# Side-chain swaps in a minibinder against ribose-5-phosphate isomerase A

The target was ribose-5-phosphate isomerase A from Archaeoglobales.

Target sequence: MDSSGKYNAAKLALELVKDGMVLGIGSGSTVEVFLNLLGDKIREEGLEIYGIPSSYQSYFAAIRNGVEIVDLVEFEPDLCIDGADQVDAKLNCIKGGGGAMTREKIVAKASRKVVIIVDESKLVEKLSMPVPVEVLPFAYGWVLREIEKMGCKARLREGKGKIGPVITDNGNFVVDCDFGVIEEDRVEGLEGEIKLISGVVENGIFSKELIDAVIAGSSRSARFL

Starting binder sequence: MIDEKKRRLAAGEPYRDLNREFREAARGEAAEVEDKEERKRLRAEFAAGLNELRADFRRQLAQ

Predicted structure:
């Protein structure tokens, strides 16, 4: 069951947390499981944990669980805990299914250590899902045309429950870019090429160089990859 | 402990390193205290000290 895998991955990641740490806090359901477990530990042990969230979802989840919110002006995260939508055999990731990849990548890059937590269903041989790209609304049409020249099909992500496209926490659009299967040796190059397009804010490719470890959870246990 | 960090900040050492050092030292001291109420008081004292260091840093940013 995917829920037990998330729990087991989060439980192992919790062992890395020390009193007084500043955490970079990812987004998504696996991170919420981690925060709930952390909240229990904070209450039981009286820990002082600070956090820098990567979305409004993670902001509220952190507060709910006793983490004191701080900012990047004054703090540097000691440890970033985040999820992923896919993790390939070389530990490159696609993120951004929830539209939070921009702040997720900023927090990850600012952190001294980055640990990705996933259930095993996220493990793939090669990255293959559409790559989310955050785009300034002003440049949407230009970016869409430029990205498609790179050999993908691009689609503006439509919102749910509100008319119109998804709007990120930064006030921007998300374009989902389907490059098909991305060969391991092309991941970092593709990430950089997308980033260089004027009007792109960020994209969901998190190359292995950004990541210090991945914890994968199964129904019975968890392990570092 | 906090006064030493504030002096080093004024001397030009990076705030983020001093912040991290202070938090790590505070964690070590709190871990040695078994009494729950004394540990709570000590953590409150550390939080106040950290706020003083942050205030000094904010003044540096405004210059």
């Amino acid at each position: 069951m995917d829920s037990s895998g998330k729990y087991n991955a989060a439980k192992l990641a919790l062992e890395l947390v020390k009193d007084g740490m500043v955490l970079g806090i990812g987004s998504g359901s696996t991170v919420e499981v981690f925060l709930n477990l952390l909240g229990d530990k904070i209450r039981e042990e009286g820990l002082e944990i600070y956090g820098i969230p990567s979305s409004y979802q993670s902001y509220f989840a952190a507060i709910r669980n006793g983490v004191e919110i701080v900012d990047l002006v004054e703090f540097e995260p000691d440890l970033c805990i985040d999820g992923a939508d896919q993790v390939d055999a070389k530990l490159n990731c696609i993120k951004g299914g929830g539209g939070a990849m921009t702040r997720e990548k900023i927090v990850a890059k600012a952190s001294r250590k980055v640990v990705i937590i996933v259930d095993e269903s996220k493990l793939v041989e090669k990255l293959s899902m559409p790559v989310p790209v955050e785009v300034l609304p002003f440049a949407y049409g230009w970016v869409l045309r430029e990205i498609e020249k790179m050999g993908c099909k691009a689609r503006l992500r439509e919102g749910k429950g509100k008319i119109g496209p998804v709007i990120t926490d930064n006030g921007n659009f998300v374009v989902d870019c389907d490059f098909g299967v991305i060969e391991e040796d092309r991941v970092e190059g593709l990430e950089g090429e997308i980033k260089l397009i004027s009007g792109v804010v960020e994209n969901g490719i998190f190359s292995k160089e950004l990541i210090d470890a991945v914890i994968a959870g199964s129904s019975r246990s968890a392990r570092f990859l | 402990m906090i006064d030493e960090k504030k002096r080093r900040l004024a001397a030009g050492e990076p705030y983020r390193d001093l912040n991290r050092e202070f938090r790590e030292a505070a964690r070590g001291e709190a871990a040695e205290v078994e009494d729950k109420e004394e540990r709570k008081r000590l953590r409150a004292e550390f939080a106040a000290g950290l706020n003083e260091l942050r205030a000094d840093f904010r003044r540096q940013l405004a210059q």

All structures and outcomes below were computed, and none was measured in an experiment.

## The binder surface near target Asp19

The first candidate combined p.Arg27Val in binder helix 2 with p.Arg39Ala in helix 3, and for binding to the target the pair was predicted to be detrimental. In the starting design, binder Arg27 lay against target Lys18 and Asp19 and donated a hydrogen bond to the Asp19 backbone, whereas binder Arg39 had no consistent contact with the target. The variant could not be placed on the target with confidence, so its new contacts were unknown. A short, branched valine has neither the reach nor the hydrogen-bonding groups of arginine, which may explain the loss, although an indirect effect from position 39 could not be excluded. The starting design was retained.

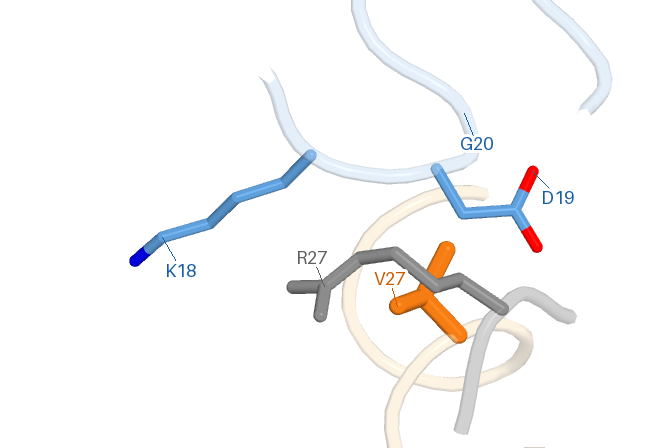
Binder swap p.Arg27Val, with the old side chain in gray, the new one in orange, and target Lys18, Asp19 and Gly20 in blue. Dashes in these pictures mark polar contacts in a single prediction; a bond that most other predictions lack is treated as absent in the text.

Grafting p.Arg27Phe and p.Arg43Lys onto the starting design improved its modelled grip on the target. Binder Phe27 gave up the arginine's hydrogen bond and its contact with target Lys18, and rested on target Asp19, Gly20 and Glu48. In helix 3, Lys43 did what Arg43 had done, forming a salt bridge with target Asp19 and a hydrogen bond to the backbone of target Gly46. Elsewhere, binder Tyr15 gained a hydrogen bond to the target backbone at Glu74, and binder Arg16 lost one at Leu72. A flat ring plausibly suited the exposed backbone around a glycine, but neither swap was tested alone, so the gain belonged to the pair. Both were carried forward.

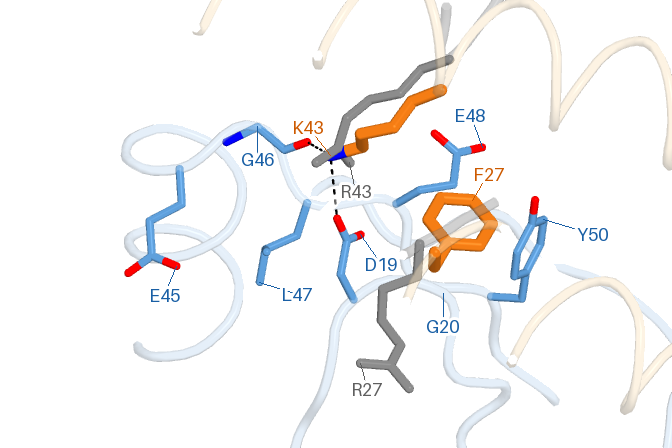
Binder swaps p.Arg43Lys and p.Arg27Phe among target residues including Asp19, Gly20, Gly46 and Glu48.

## Along the target loop from Val73 to Asp78

Against the target, p.Arg58Leu with p.Leu61Phe made for a far worse predicted binder than the best design so far. Both positions lay near the end of binder helix 3, where Arg58 had formed a salt bridge with target Glu74 and Leu61 had only grazed target Val73. No reliable arrangement of the complex emerged for this candidate. Leucine cannot pair with a carboxylate, so the missing charge was a reasonable suspect, though the bulkier ring at position 61 might also have interfered. Neither swap was kept.

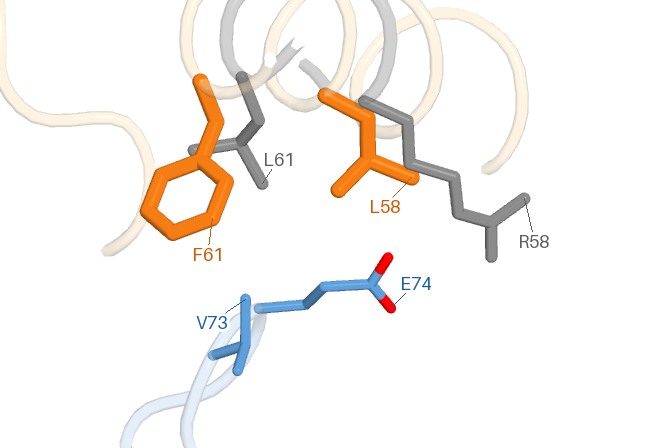
Binder swaps p.Arg58Leu and p.Leu61Phe, shown with target Val73 and Glu74.

For computed binding to the target, the single swap p.Arg23Gln in helix 2 was strongly detrimental. Binder Arg23 had done several jobs at once: it hydrogen-bonded to the backbone of target Gly20, lay across the target strand residues Val22 and Tyr50, and formed a salt bridge with target Asp78. With glutamine, the binder's position on the target became uncertain. Glutamine can still donate hydrogen bonds, but it is shorter and uncharged, which suggested that this site depended on the reach and charge of arginine. Arg23 stayed in place.

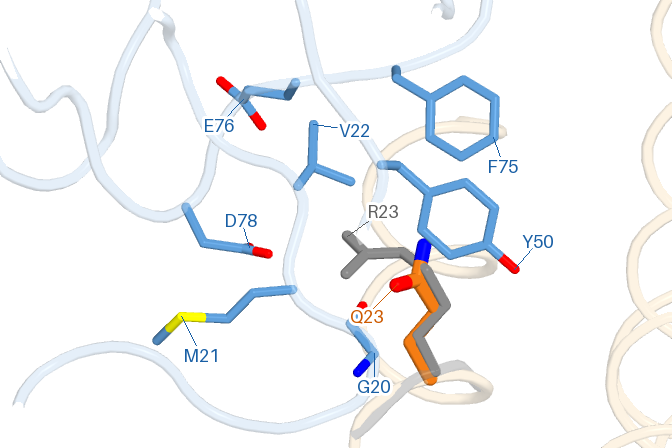
Binder swap p.Arg23Gln, with the variant overlaid on the earlier design's pose, near target residues including Gly20, Val22, Tyr50 and Asp78.

Introducing p.Arg16Leu into helix 2 of the best design so far tightened its predicted hold on the target. Binder Arg16, already without its backbone hydrogen bond, had made only marginal contact with target Glu76. Leu16 settled against target Glu74, Phe75 and Glu76. Although this loop is acidic, its phenylalanine ring and the methylene groups of its glutamates offer nonpolar surface. Covering that surface was apparently worth more than a positive charge that formed no salt bridge. Leu16 was carried forward.

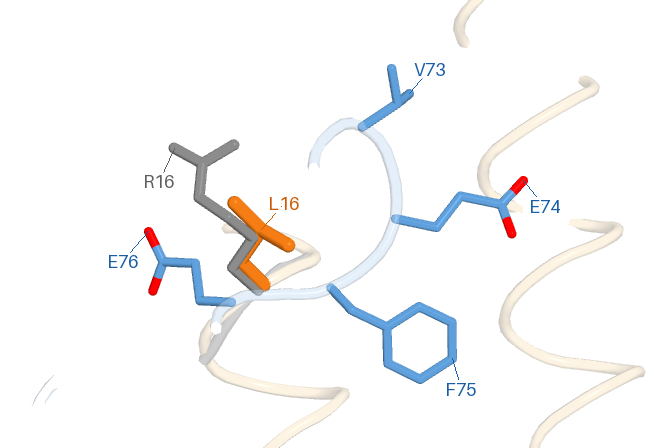
Binder swap p.Arg16Leu beside target Val73, Glu74, Phe75 and Glu76.

## Binder helix 1

The paired swaps p.Lys5Phe and p.Lys6Arg made for a better binder in the prediction. Both sat in helix 1, and neither position touched the target consistently before or after the change. One replaced a charged side chain with an aromatic ring, while the other conserved a positive charge. The contacts did not explain the improvement, and the roles of the two swaps could not be separated. Both became part of the best design so far.

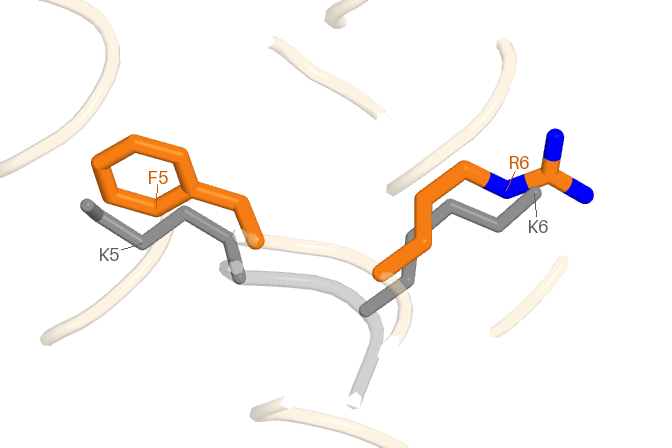
Binder swaps p.Lys5Phe and p.Lys6Arg, with no target residue near enough to be drawn.

## Helix 3 opposite target Glu48, Glu68 and Glu74

For binding to the target, p.Ala47Lys was predicted to be beneficial. The small binder Ala47 had scarcely reached target Glu48 and Tyr50. Lys47 extended along target Glu48 and formed salt bridges with both that residue and the strand residue Glu68. The likely reason for the gain was that a long, flexible side chain spanned the gap and brought a positive charge to carboxylates that alanine could not engage. Because this swap was made alone, the improvement could be assigned to it, and Lys47 was kept.

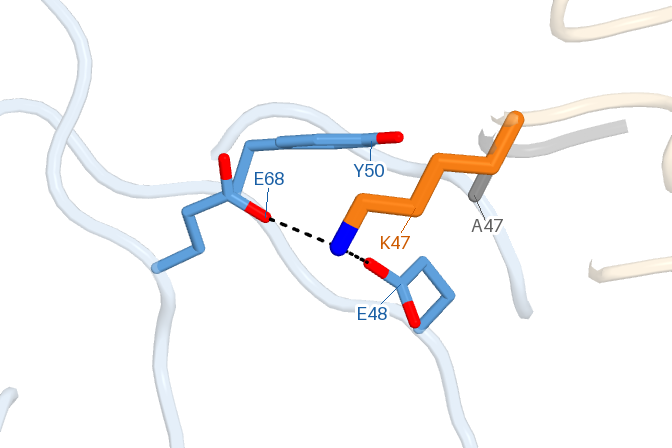
Binder swap p.Ala47Lys with target Glu48, Tyr50 and Glu68.

Grafting p.Lys47His and p.Arg54Glu onto the best design so far greatly loosened its modelled grip on the target. Binder His47 lay against target Glu48 and Tyr50 and hydrogen-bonded to them, but the lysine's salt bridges were gone. Further along helix 3, Glu54 still touched target Phe75, as Arg54 had, yet it put a negative charge beside target Glu74 where there had been a salt bridge. A mostly neutral histidine and a reversed charge could each have weakened the attraction to this acidic surface, in unknown shares. The candidate was set aside.

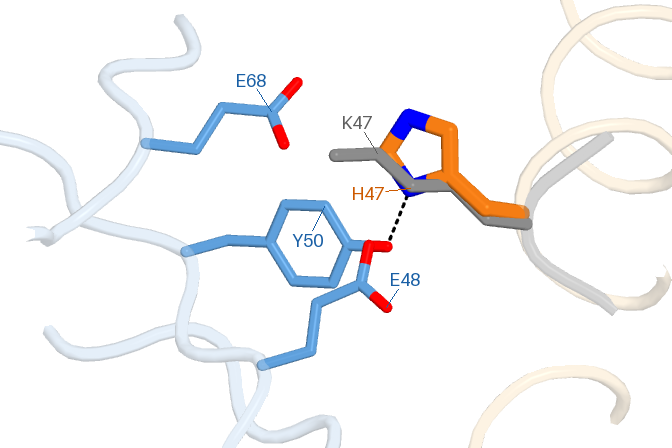
Binder swap p.Lys47His facing target Glu48, Tyr50 and Glu68.

## The aromatic binder positions 57 and 27

Against the target, p.Phe57Tyr made for an essentially unchanged binder in the prediction. Binder Phe57, in helix 3, had rested on target Val73 and Glu74, whereas Tyr57 only brushed them. Tyrosine preserved the ring and added a hydroxyl, for which no hydrogen bond to the target appeared. The lighter contact carried no clear cost, suggesting some tolerance at this position. The best design so far kept Phe57.

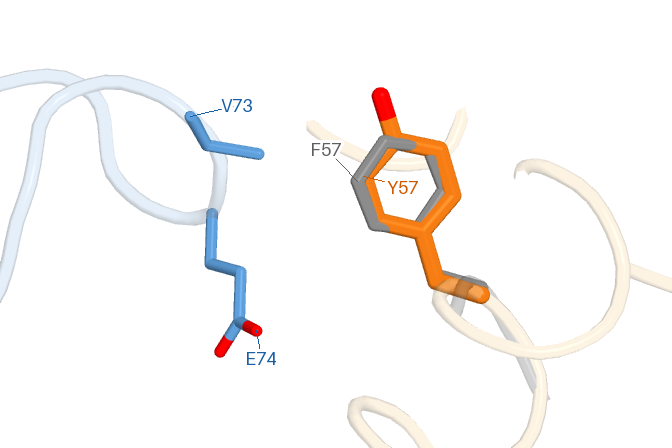
Binder swap p.Phe57Tyr next to target Val73 and Glu74.

For predicted binding, p.Phe27Trp in helix 2 was about neutral. Binder Trp27 covered target Asp19, Gly20 and Glu48, the same residues that Phe27 had covered. The larger indole found no additional partner, so a single ring seemed sufficient for this patch. Both aromatic side chains offer a broad, flat face that the valine tried earlier lacked, although that comparison was clouded by accompanying swaps. Phe27 was retained.

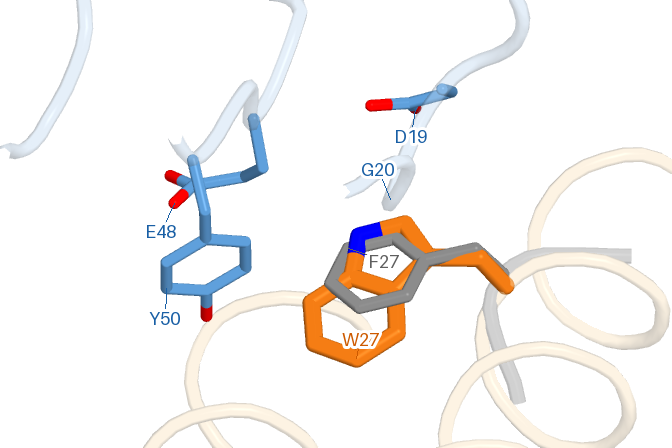
Binder swap p.Phe27Trp with target Asp19, Gly20, Glu48 and Tyr50.

## Polar contacts around target Glu48 and Glu74

Adding p.Asn19Met and p.Lys47Asp to the best design so far weakened its computed grip on the target. In helix 2, binder Met19 preserved the contact with target Phe75 but lost the hydrogen bond that Asn19 had made to the backbone of target Glu74. Binder Asp47 replaced the salt bridges to target Glu48 and Glu68 with a like charge close to Glu48. Binder Lys43 also came into contact with target Glu48, while binder Leu50 lost touch with target Phe75. Charge repulsion and the missing hydrogen bond were both credible causes, and neither swap was adopted.

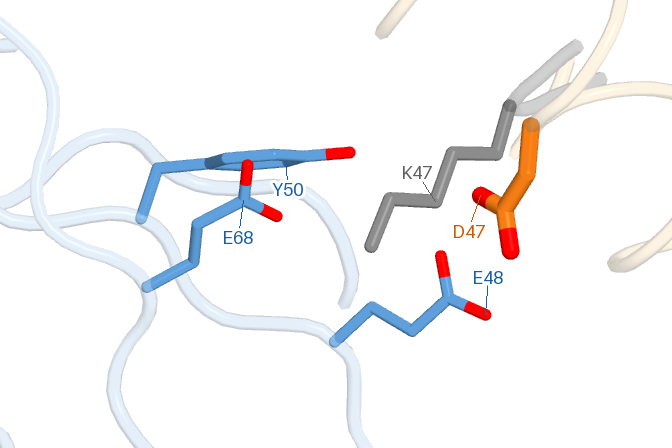
Binder swap p.Lys47Asp near target Glu48, Tyr50 and Glu68.

Together, p.Lys47Arg and p.Arg58His in helix 3 made for a worse predicted binder. Binder Arg47 maintained the salt bridges with target Glu48 and Glu68 but no longer lay along Glu48, which binder Lys43 now contacted. Binder His58 stayed against target Glu74, with a hydrogen bond in place of the arginine's salt bridge. A cost for losing charge at position 58 would agree with the earlier leucine candidate, but poorer packing at position 47 could also have contributed. Lys47 and Arg58 remained.

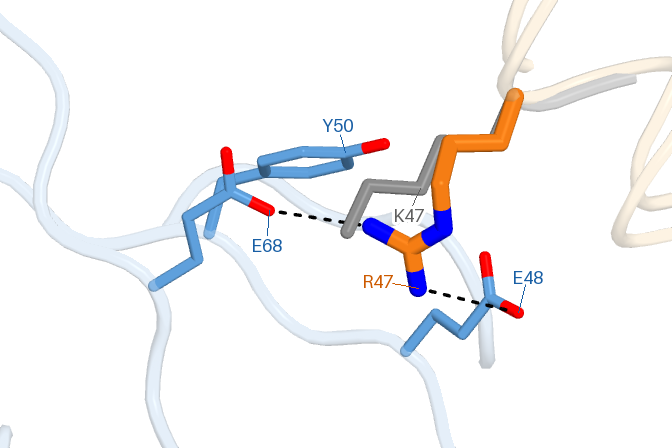
Binder swap p.Lys47Arg alongside target Glu48, Tyr50 and Glu68.

For modelled binding to the target, p.Tyr15Phe combined with p.Arg58Lys was roughly neutral. Binder Phe15, in helix 2, still leaned on target Glu74 but lacked the hydroxyl that had bonded to its backbone. Binder Lys58 reproduced both the packing and the salt bridge of Arg58 with the same glutamate. Elsewhere, binder Asp17 came near the like charge of target Glu76, and the contacts of binder Arg23 with target Val22 and binder Leu50 with target Phe75 disappeared. Unless opposing effects cancelled, the hydroxyl at position 15 was dispensable and either positive side chain served at position 58. The best design so far was left as it was.

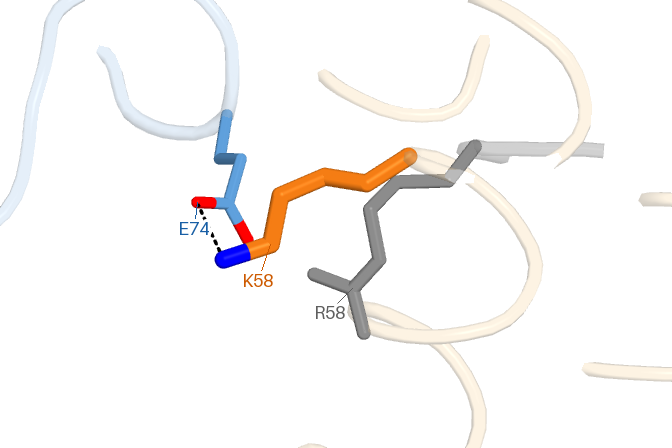
Binder swap p.Arg58Lys with target Glu74.

## Binder position 16 opposite target Glu76

Grafting the reversion p.Leu16Arg onto the best design so far loosened its predicted grip on the target. Binder Leu16 had spanned target Glu74, Phe75 and Glu76, while the restored arginine lay against Glu76 alone and formed no salt bridge. This mirrored the earlier swap in the opposite direction, now in a binder that also carried Phe5, Arg6 and Lys47. It supported the inference that nonpolar coverage of the loop mattered more here than complementary charge. Leu16 was kept.

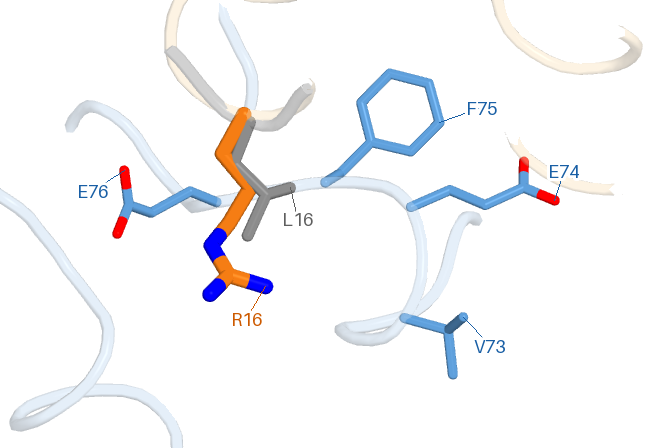
Binder swap p.Leu16Arg beside target Val73, Glu74, Phe75 and Glu76.

Against the target, p.Leu16Glu made for a worse binder by computation. Binder Glu16 touched only target Glu76, giving up the leucine's contacts with target Glu74 and Phe75, and it brought a negative charge close to that of Glu76. Repulsion may have added to the loss. However, side chains of either charge fell short of leucine, so reduced packing was the simplest explanation common to both. The swap was not carried forward.

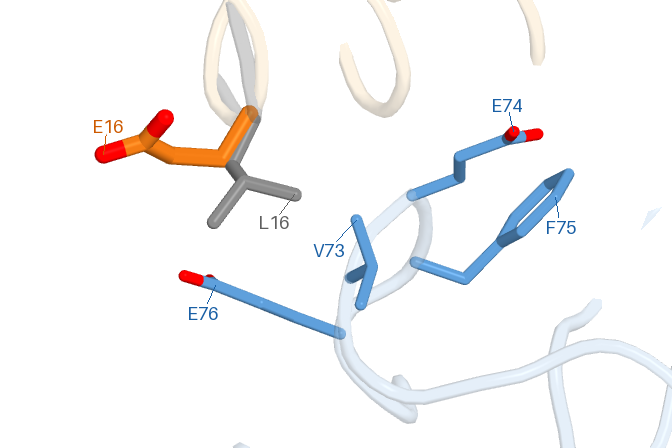
Binder swap p.Leu16Glu, shown with target Val73, Glu74, Phe75 and Glu76.

## The whole interface

The best design overall was the candidate obtained on adding p.Ala47Lys, which also carried p.Lys5Phe, p.Lys6Arg, p.Arg16Leu, p.Arg27Phe and p.Arg43Lys. It was predicted to bind far better than the starting design, and its interface was modelled with confidence.

Final binder sequence: MIDEFRRRLAAGEPYLDLNREFREAAFGEAAEVEDKEERKRLKAEFKAGLNELRADFRRQLAQ

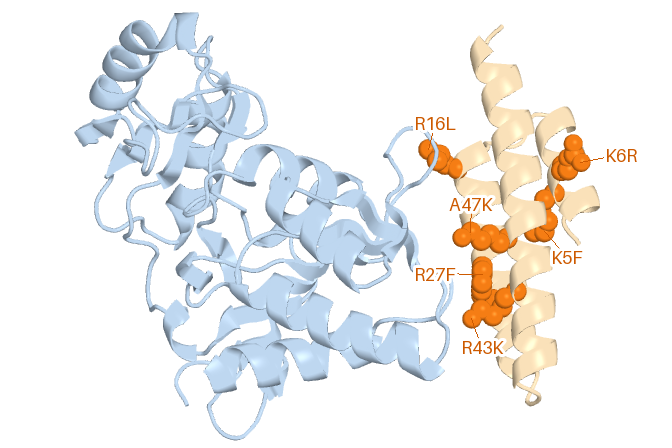
The whole final complex, with the target in pale blue, the binder in pale orange, and side chains that differ from the starting design as orange spheres.

The predictions favored a binder whose helices 2 and 3 met this largely acidic surface with long, positive side chains placed to form salt bridges. Single swaps gave the clearest support to binder Arg23, which reached target Gly20, Val22, Tyr50 and Asp78, and to binder Lys47, which paired with target Glu48 and Glu68. Binder Arg54 and Arg58 engaged target Glu74, and binder Lys43 engaged target Asp19. Either lysine or arginine could form the salt bridge at positions 43 and 58. Binder Arg20 paired with target Glu76 and Asp78, and binder Glu24 with target Arg112, although neither position was varied.

Among these charges, the predictions favored uncharged side chains lying on the target's loops: leucine at binder position 16 and aromatic rings at positions 27 and 57, with the unvaried Leu50 against target Phe75. Binder Tyr15 and Asn19 bonded to the backbone of target Glu74, though the tyrosine hydroxyl appeared optional. Binder Phe5 and Arg6 were favored as a pair, for no reason evident in the contacts.

The changes to avoid, according to the predictions, were trading binder Arg23 for the shorter, neutral glutamine and placing a charge of either sign at position 16. On the weaker evidence of paired swaps, they also included a small side chain at position 27, acidic residues at positions 47 or 54, and loss of the positive charge at position 58.